User: How can a binder cover a site where greasy side chains lie among acidic and basic ones, without burying unpaired charges? My target is an Smr domain-containing protein, and I have a 93-residue helical minibinder.

Target: MTRPDSTGEPPPHRLPVEETIDLHAFAPREVVSVAEEYLEAAARKRYREVRLIHGKGTGAQRAAIRALLARHPLVESYSDAPPEAGGWGSTRVTLKLPRD

Starting binder: NRLRAGFSPETRRFLRGLDALIEILKEVKKETKDKEEVDRLIEMAESAIRKIEEKGEPVRRFYFAYFYIYRRAERLAGKPGLRELAARYYLVL

Computed backbone of the complex, before any changes:
Amino acid sequence: MTRPDSTGEPPPHRLPVEETIDLHAFAPREVVSVAEEYLEAAARKRYREVRLIHGKGTGAQRAAIRALLARHPLVESYSDAPPEAGGWGSTRVTLKLPRD
Amino acid sequence: NRLRAGFSPETRRFLRGLDALIEILKEVKKETKDKEEVDRLIEMAESAIRKIEEKGEPVRRFYFAYFYIYRRAERLAGKPGLRELAARYYLVL
């Protein structure tokens, strides 16, 4: 994993997979695929609850995300975020974590 | 056009990582039947670079984009040698 050596190159930096993802950073055509990868990564990190930020707009992104969540095997439940966390522009997701 | 001297060391490292992902994707493209997906992943990496360099967007906004591009490239590659190439360019997992 870590490769310290005498070449002067810095070791690989670990980027976190966080409990929140901002889907605005992705093109609309990629959003569902990105969300699928995120749910899998979050489950591997054993996150029980995550939040997907998709925005309010026309509601199209929210609808696409909720369609994914409704069919996704790792999803236990989902709901709008509370108003202070984005309201219906963000979806809270509870994940089914595999037992030991 | 990588005039990056004004960015923090952390930002420069992340941008070099995106450059490396593009190099990996170009190699993956030679071997996969899914060339259109590779092109979309390259575009995603290039868009992230432009937003950071030209629009000043914070690198943390693109952390999962980096992870996503890497995972898709890994799935498309099917070869251990492409993973080794990635490791030389600040791969983060």

Model: It has to balance nonpolar packing with polar partnerships. Every structure and binding effect here comes from computation, not experiment. Each variant makes replacements in the best binder so far, the working design, and is compared with it.

User: Binder Arg13 touches target His13, Tyr63 touches target Leu15 and Pro16, and loop residue Val92 also meets Leu15. Does binding survive Arg13Ile, Tyr63His and Val92Asp intact?

Model: Yes, predicted binding is about the same, so the working design stays. Ile13 loses contact and His63 keeps only Leu15, but Asp92 forms salt bridges with target Arg14 and Lys45, perhaps compensating.

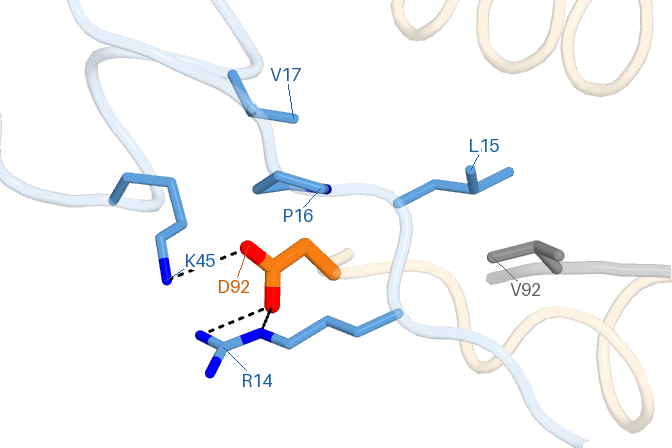
Val92Asp near target Arg14 and Lys45, with the old side chain gray, the new one orange and target residues blue. The close-ups each come from a single predicted structure, whose polar contacts are dashed; the discussion ignores those that don't recur across predictions.

User: Would Lys79Ile, Glu84Gln and Val92Gly raise or lower binding? The first two, in helix 4, have no steady contact, while Val92 meets target Leu15.

Model: Neither, by prediction, so none is kept. The binder shifts, Gly92 loses contact, and binder Tyr70 reaches target Pro12. The valine seems dispensable.

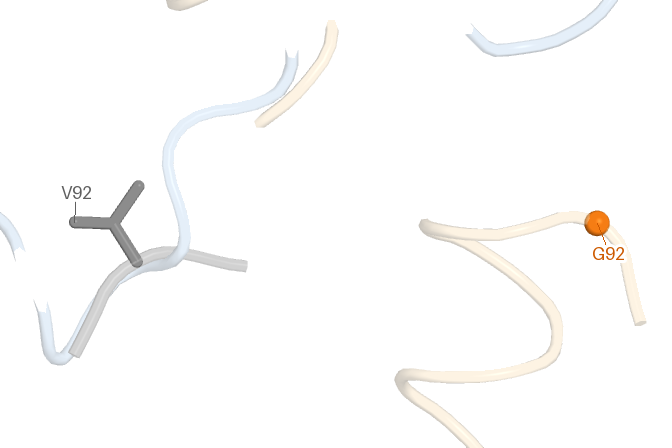
Val92Gly, with no target residue close enough to draw.

User: Binder Met44, in helix 2, lies against target Phe26 and Glu30. In helix 3, Tyr66 touches target Leu15 and Arg71 sits near target Arg44. Which way, if any, would Met44Asn, Tyr66Ile and Arg71Asp move binding?

Model: Far downward in the prediction. No reliable bound arrangement emerges, so contacts cannot show which replacement is responsible.

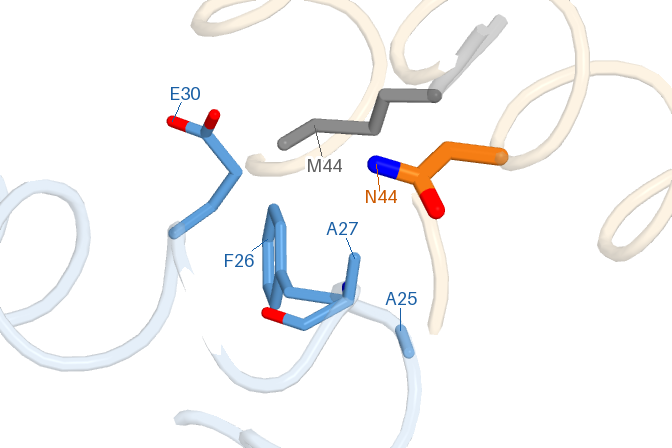
Met44Asn beside target Phe26 and Glu30.

User: Binder Phe67, in helix 3, touches target Ala41, Tyr89 has no steady partner, and Val92 meets target Leu15. Would Phe67Ile, Tyr89Phe and Val92Asp loosen the grip?

Model: No, the modelled grip tightens, and this becomes the working design. In a shifted pose, Ile67 meets target Leu15, Asp92 pairs with target Arg3, and binder Phe64 takes over Ala41, though two salt bridges elsewhere disappear. The smaller isoleucine may let the helix settle better, but its effect is not isolated.

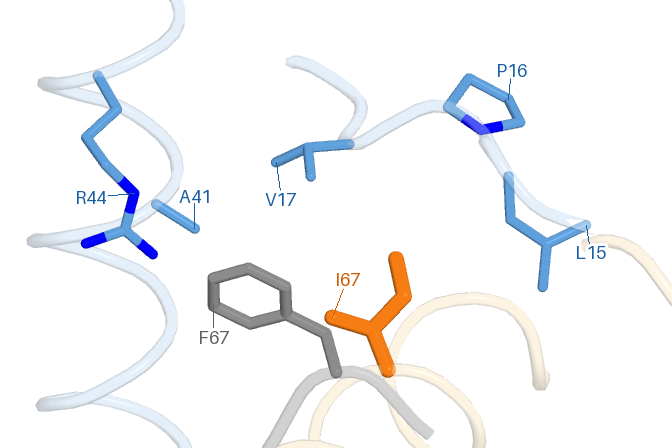
Phe67Ile near target Leu15 and Ala41.

User: Would ordering Gly17Ser, Ile67Phe and Asp92Ala give me a better binder? Gly17, in helix 1, has no steady contact; Ile67 and Asp92 hold target Leu15 and Arg3.

Model: No, a much worse one is predicted. The binder shifts, Phe67 meets target Pro12 and Ala41, binder Phe64 loses Ala41, and the Arg3 bridge goes. The two rings may compete for room.

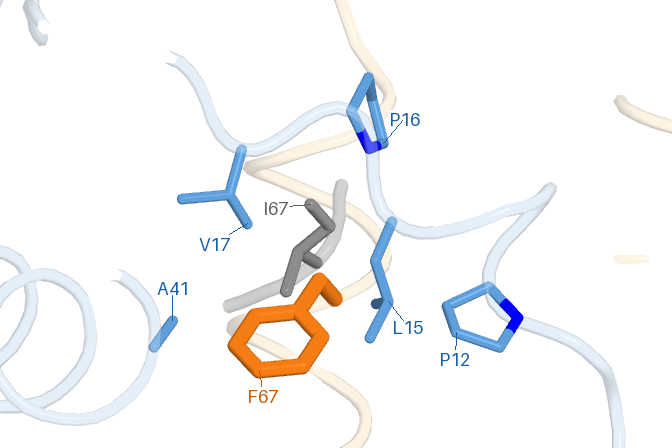
Ile67Phe near target Pro12, Leu15 and Ala41.

User: Binder Arg83, in helix 4, lacks a steady partner, and loop residue Tyr90 rests on target Arg3. Does binding survive Arg83Glu and Tyr90Glu?

Model: Yes, and it is predicted to improve, so both carry forward. Neither glutamate makes a lasting contact, so contacts do not explain the gain.

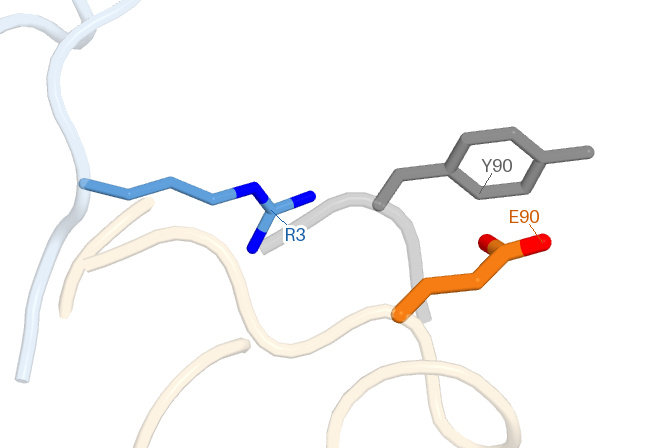
Tyr90Glu near target Arg3.

User: Binder Phe64 nestles among target Ile21, Val34, Glu37, Tyr38 and Ala41. Along the same helix, Arg71 pairs with Glu37 and Arg72 grazes target Ser33. Would Phe64Arg, Arg71Glu and Arg72Glu raise or lower binding?

Model: Lower it greatly, the prediction says, with no dependable pose. Plausibly, a charge suits the largely nonpolar pocket poorly, and the new acids repel Glu37.

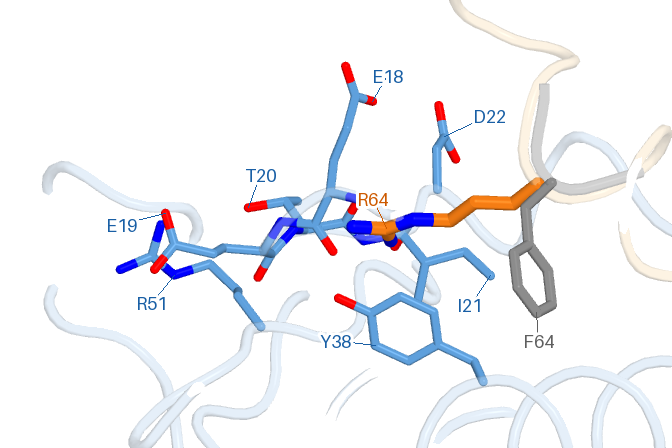
Phe64Arg laid onto the earlier pose, near target Ile21, Asp22 and Tyr38.

User: Binder Arg61, in helix 3, pairs with target Asp22 and touches target Ala25. Tyr63 covers target Leu15 and Pro16, and Phe64 fills its pocket. Where would Arg61His, Tyr63Asn and Phe64Val move binding?

Model: Steeply downward, as modelled. His61 loses the salt bridge, and Val64 reaches only target Ile21 and Tyr38. Asn63 hydrogen-bonds to the Pro16 backbone, but the pose shifts and binder Tyr66 and Ile67 leave Leu15. An underfilled pocket may contribute.

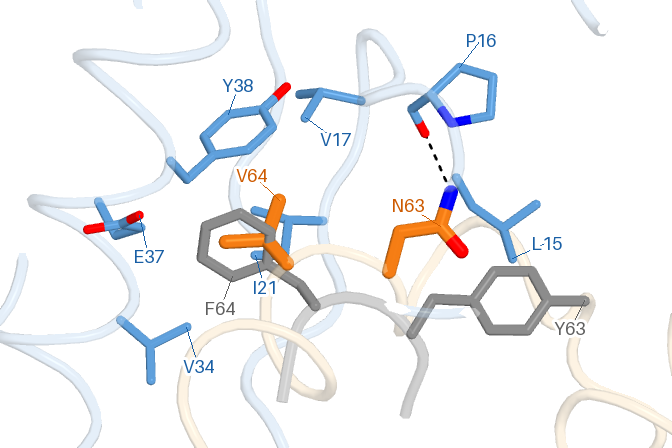
Phe64Val and Tyr63Asn near target Leu15, Pro16, Ile21 and Tyr38.

User: Would Met44His and Ile67Tyr cost grip? Met44 covers target Phe26 and Glu30, and Ile67 touches target Leu15.

Model: Yes, the computed grip loosens greatly. His44 keeps both partners, but Tyr67 leaves Leu15 for target Pro12 and Ala41, hydrogen-bonding to target Arg44. Binder Phe14 also loses Leu15. A ring at 67 may again fit poorly, though histidine could share the blame.

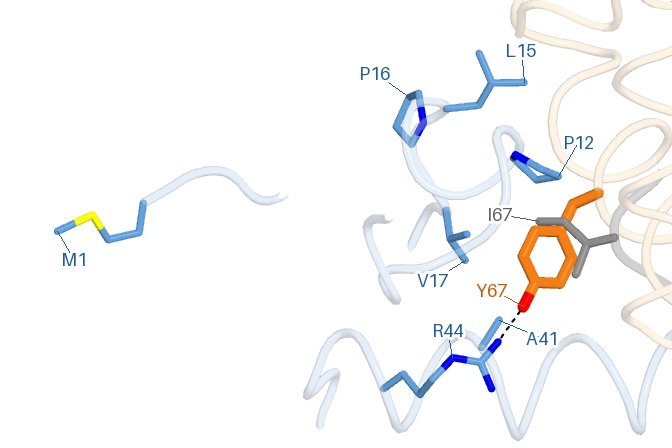
Ile67Tyr near target Pro12, Ala41 and Arg44.

User: Binder Lys51 brushes target His24 and Ala25, and Arg60 pairs with target Glu18. Tyr68 hydrogen-bonds to target Ser33 and lies across target Val34 and Glu37. Would Lys51Ile, Arg60Lys and Tyr68Ala give me a better binder?

Model: No, a far worse one is expected. Lys60 keeps its bridge, but Ile51 makes no steady contact and Ala68 retains only Ser33. The binder shifts, losing bridges to target Glu30 and Glu37. Removing tyrosine's ring and hydroxyl is a likely cause.

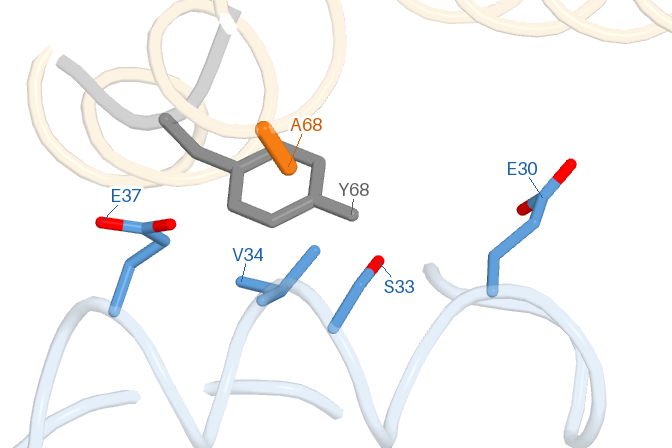
Tyr68Ala facing target Ser33, Val34 and Glu37.

User: Binder Arg13 and Glu83 currently lack steady partners, while Ile67 meets target Leu15. Does binding survive Arg13Glu, Ile67Phe and Glu83Arg intact?

Model: No, predicted binding weakens sharply. Glu13 only grazes target His13, Phe67 has no lasting contact, and binder Phe14 and Tyr66 lose Leu15 as the pose moves. Disturbed packing around that leucine may matter, even though binder Phe89 now reaches it.

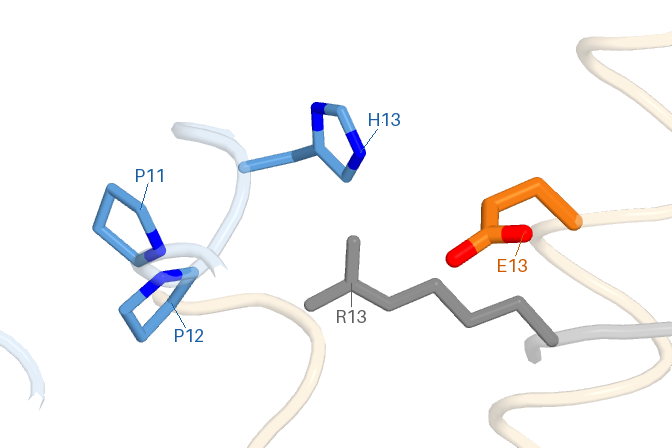
Arg13Glu near target Pro11, Pro12 and His13.

User: Would Arg61Glu and Tyr66Phe raise or lower binding? Arg61 contacts target Asp22 and Ala25, and Tyr66 touches target Leu15.

Model: Neither; computed binding is about level, and the working design stays. Glu61 touches both partners without the salt bridge, while Phe66 keeps Leu15 and adds target Pro12. Neither bridge nor hydroxyl seems essential, though new contacts elsewhere may compensate.

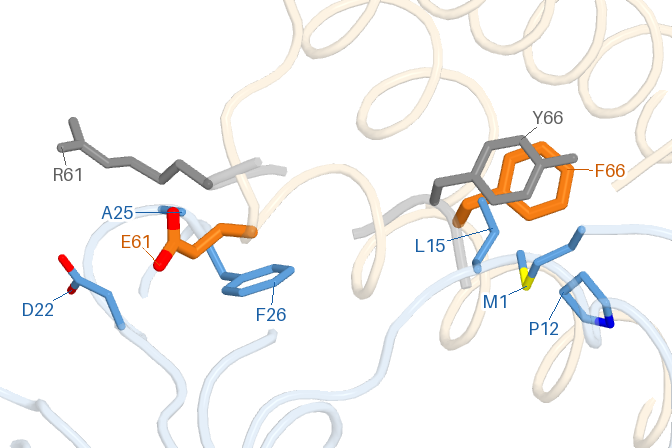
Arg61Glu and Tyr66Phe with target Pro12, Leu15, Asp22 and Ala25.

User: Binder Phe7, in a loop, has no steady contact, Phe64 occupies the pocket, and Ile67 touches target Leu15. Which way would Phe7Asn, Phe64Trp and Ile67Phe move binding?

Model: A long way down, by prediction. Trp64 packs broadly, adding target Val17 and Phe26, and Phe67 trades Leu15 for Val17. Binder Arg40 loses its bridge to target Glu30. The extra bulk may disturb the surrounding fit.

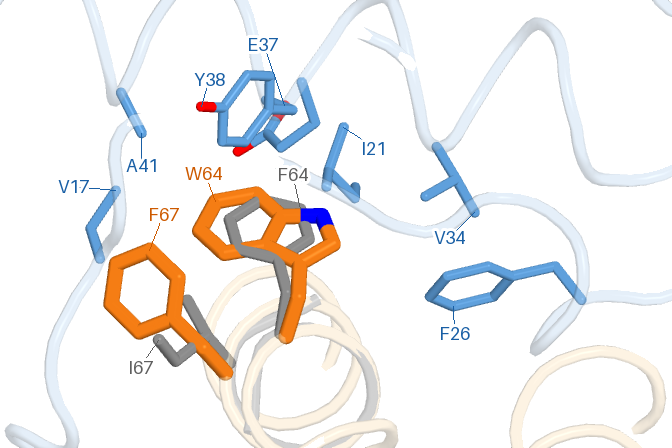
Phe64Trp and Ile67Phe among target Val17, Ile21, Phe26 and Tyr38.

User: Binder Arg13 lacks a steady partner, Tyr63 covers target Leu15 and Pro16, and Arg72 skims target Ser33. Would a variant with Arg13Ile, Tyr63Trp and Arg72Lys lose grip?

Model: No, its modelled grip stays about the same, and it is not adopted. Trp63 keeps both partners and adds target Glu18, while Lys72 still skims Ser33. Position 63 appears to accept different rings.

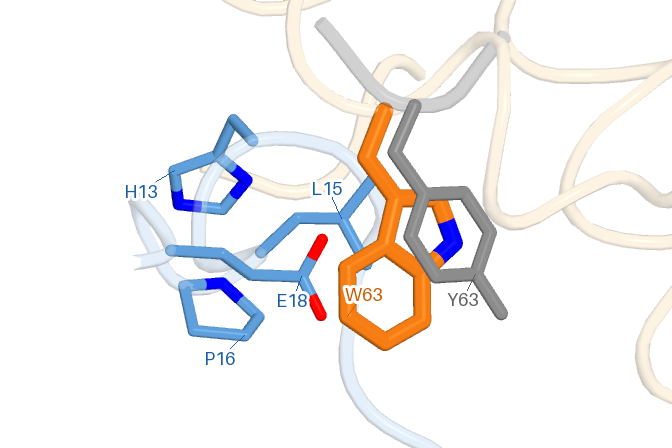
Tyr63Trp beside target Leu15, Pro16 and Glu18.

User: Would ordering Met44Leu and Glu83Arg get me a better binder? Met44 lies on target Phe26 and Glu30; Glu83 has no steady contact.

Model: No, the prediction is much worse. Leu44 keeps only Phe26, and the binder shifts. Branched leucine may fit less well than flexible methionine, but the charge reversal could also matter, although Arg83 finds no lasting partner.

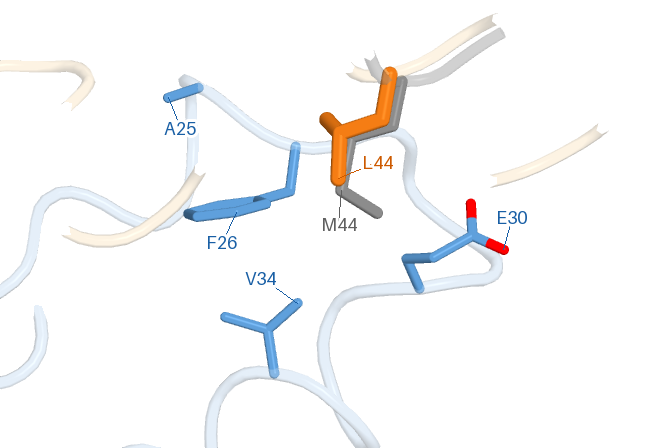
Met44Leu near target Phe26 and Glu30.

User: Binder Lys51, in helix 2, brushes target His24 and Ala25. Arg61 contacts target Asp22 and Ala25, and Ala73 has no steady partner. Does binding survive Lys51Arg, Arg61Met and Ala73Leu?

Model: Yes, and computed binding improves, making this the working design. Arg51 hydrogen-bonds to the His24 backbone, Met61 rests against His24 and Ala25, and Leu73 makes no steady contact. Binder Phe64 gains target Phe26, and Ile67 gains target Val17. The hydrogen bond and added packing may outweigh the lost salt bridge.

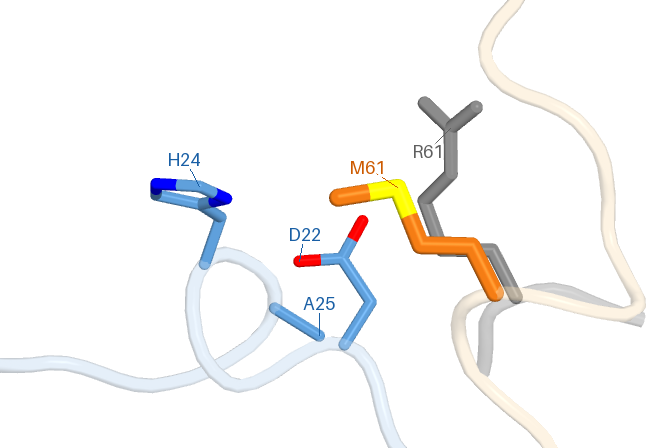
Arg61Met near target Asp22, His24 and Ala25.

User: Binder Met61 touches target His24 and Ala25, Phe62 shares Ala25, and Ala77 has no steady contact. Would Met61Arg, Phe62Tyr and Ala77Gly raise or lower binding?

Model: Lower it, as modelled. Tyr62 keeps Ala25, but Arg61 only grazes target Asp22 and Ala25, and binder Phe64 loses target Phe26 as the pose shifts. Poorer packing could explain this, as could glycine loosening helix 3.

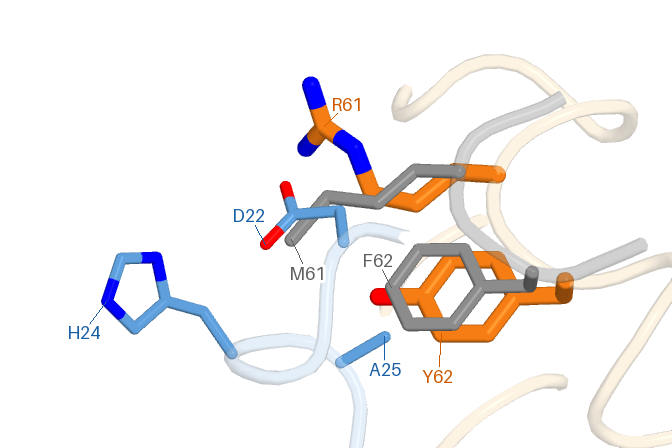
Met61Arg and Phe62Tyr near target Asp22, His24 and Ala25.

User: In what direction would Met61Arg, Leu73Ala and Glu83Arg move binding? Only Met61 has steady partners, target His24 and Ala25.

Model: Downward, by prediction. Arg61 regains the bridge to target Asp22 and Arg83 touches target Pro10, but binder Ile67 loses target Val17. The bridge may be a poor trade for methionine's packing, though the other replacements could contribute.

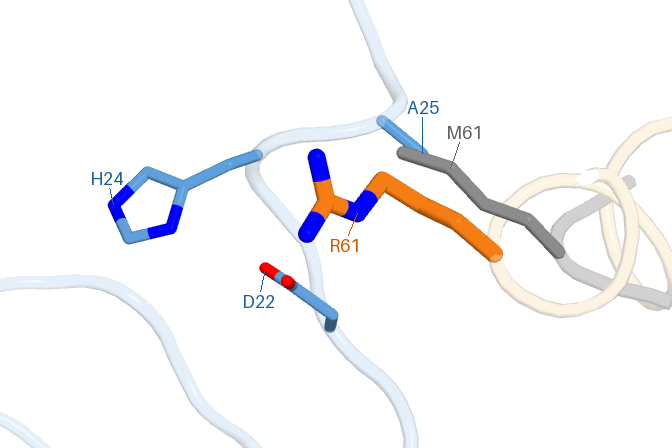
Met61Arg beside target Asp22, His24 and Ala25.

User: Which design is best overall?

Model: The one carrying Lys51Arg, Arg61Met, Phe67Ile, Ala73Leu, Arg83Glu, Tyr89Phe, Tyr90Glu and Val92Asp. It is predicted to bind far better than the start, with a confidently modelled interface.

Final binder: NRLRAGFSPETRRFLRGLDALIEILKEVKKETKDKEEVDRLIEMAESAIRRIEEKGEPVRMFYFAYIYIYRRLERLAGKPGLEELAARFELDL

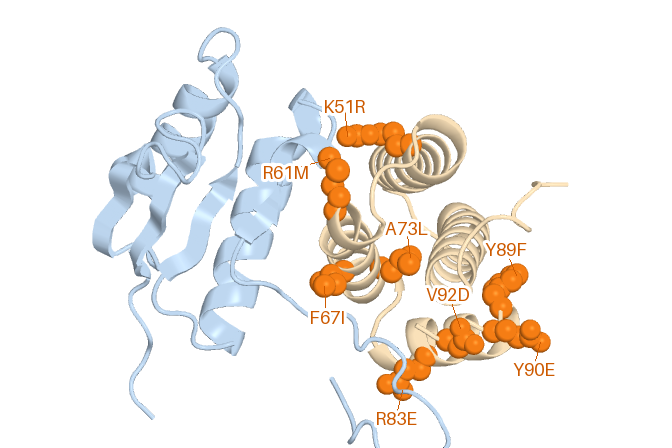
The final complex, with the target pale blue, the binder pale orange and side chains that differ from the start as orange spheres.

User: What does this target want from a binder?

Model: The predictions favor a nonpolar face on helix 3, though grouped replacements make each preference an inference. Binder Phe64 fills the pocket around target Ile21, Val34 and Tyr38, while Tyr68 supplies a ring and a hydrogen bond to target Ser33. Compact Ile67 joins rings at binder positions 14, 63 and 66 around target Leu15. Flexible methionines at 44 and 61 cover target His24 through Phe26.

At the rim, the favored design uses Arg51 for the target's His24 backbone, Arg40 for target Glu30, and arginines at 71, 72 and 75 for target Glu37. Glutamates at binder positions 83 and 90 are favored together, for unclear reasons.

The predictions disfavor variants that put a ring at 67, shrink, enlarge or charge Phe64, strip the ring from 68, replace Met44, make 71 acidic or restore arginine at 83.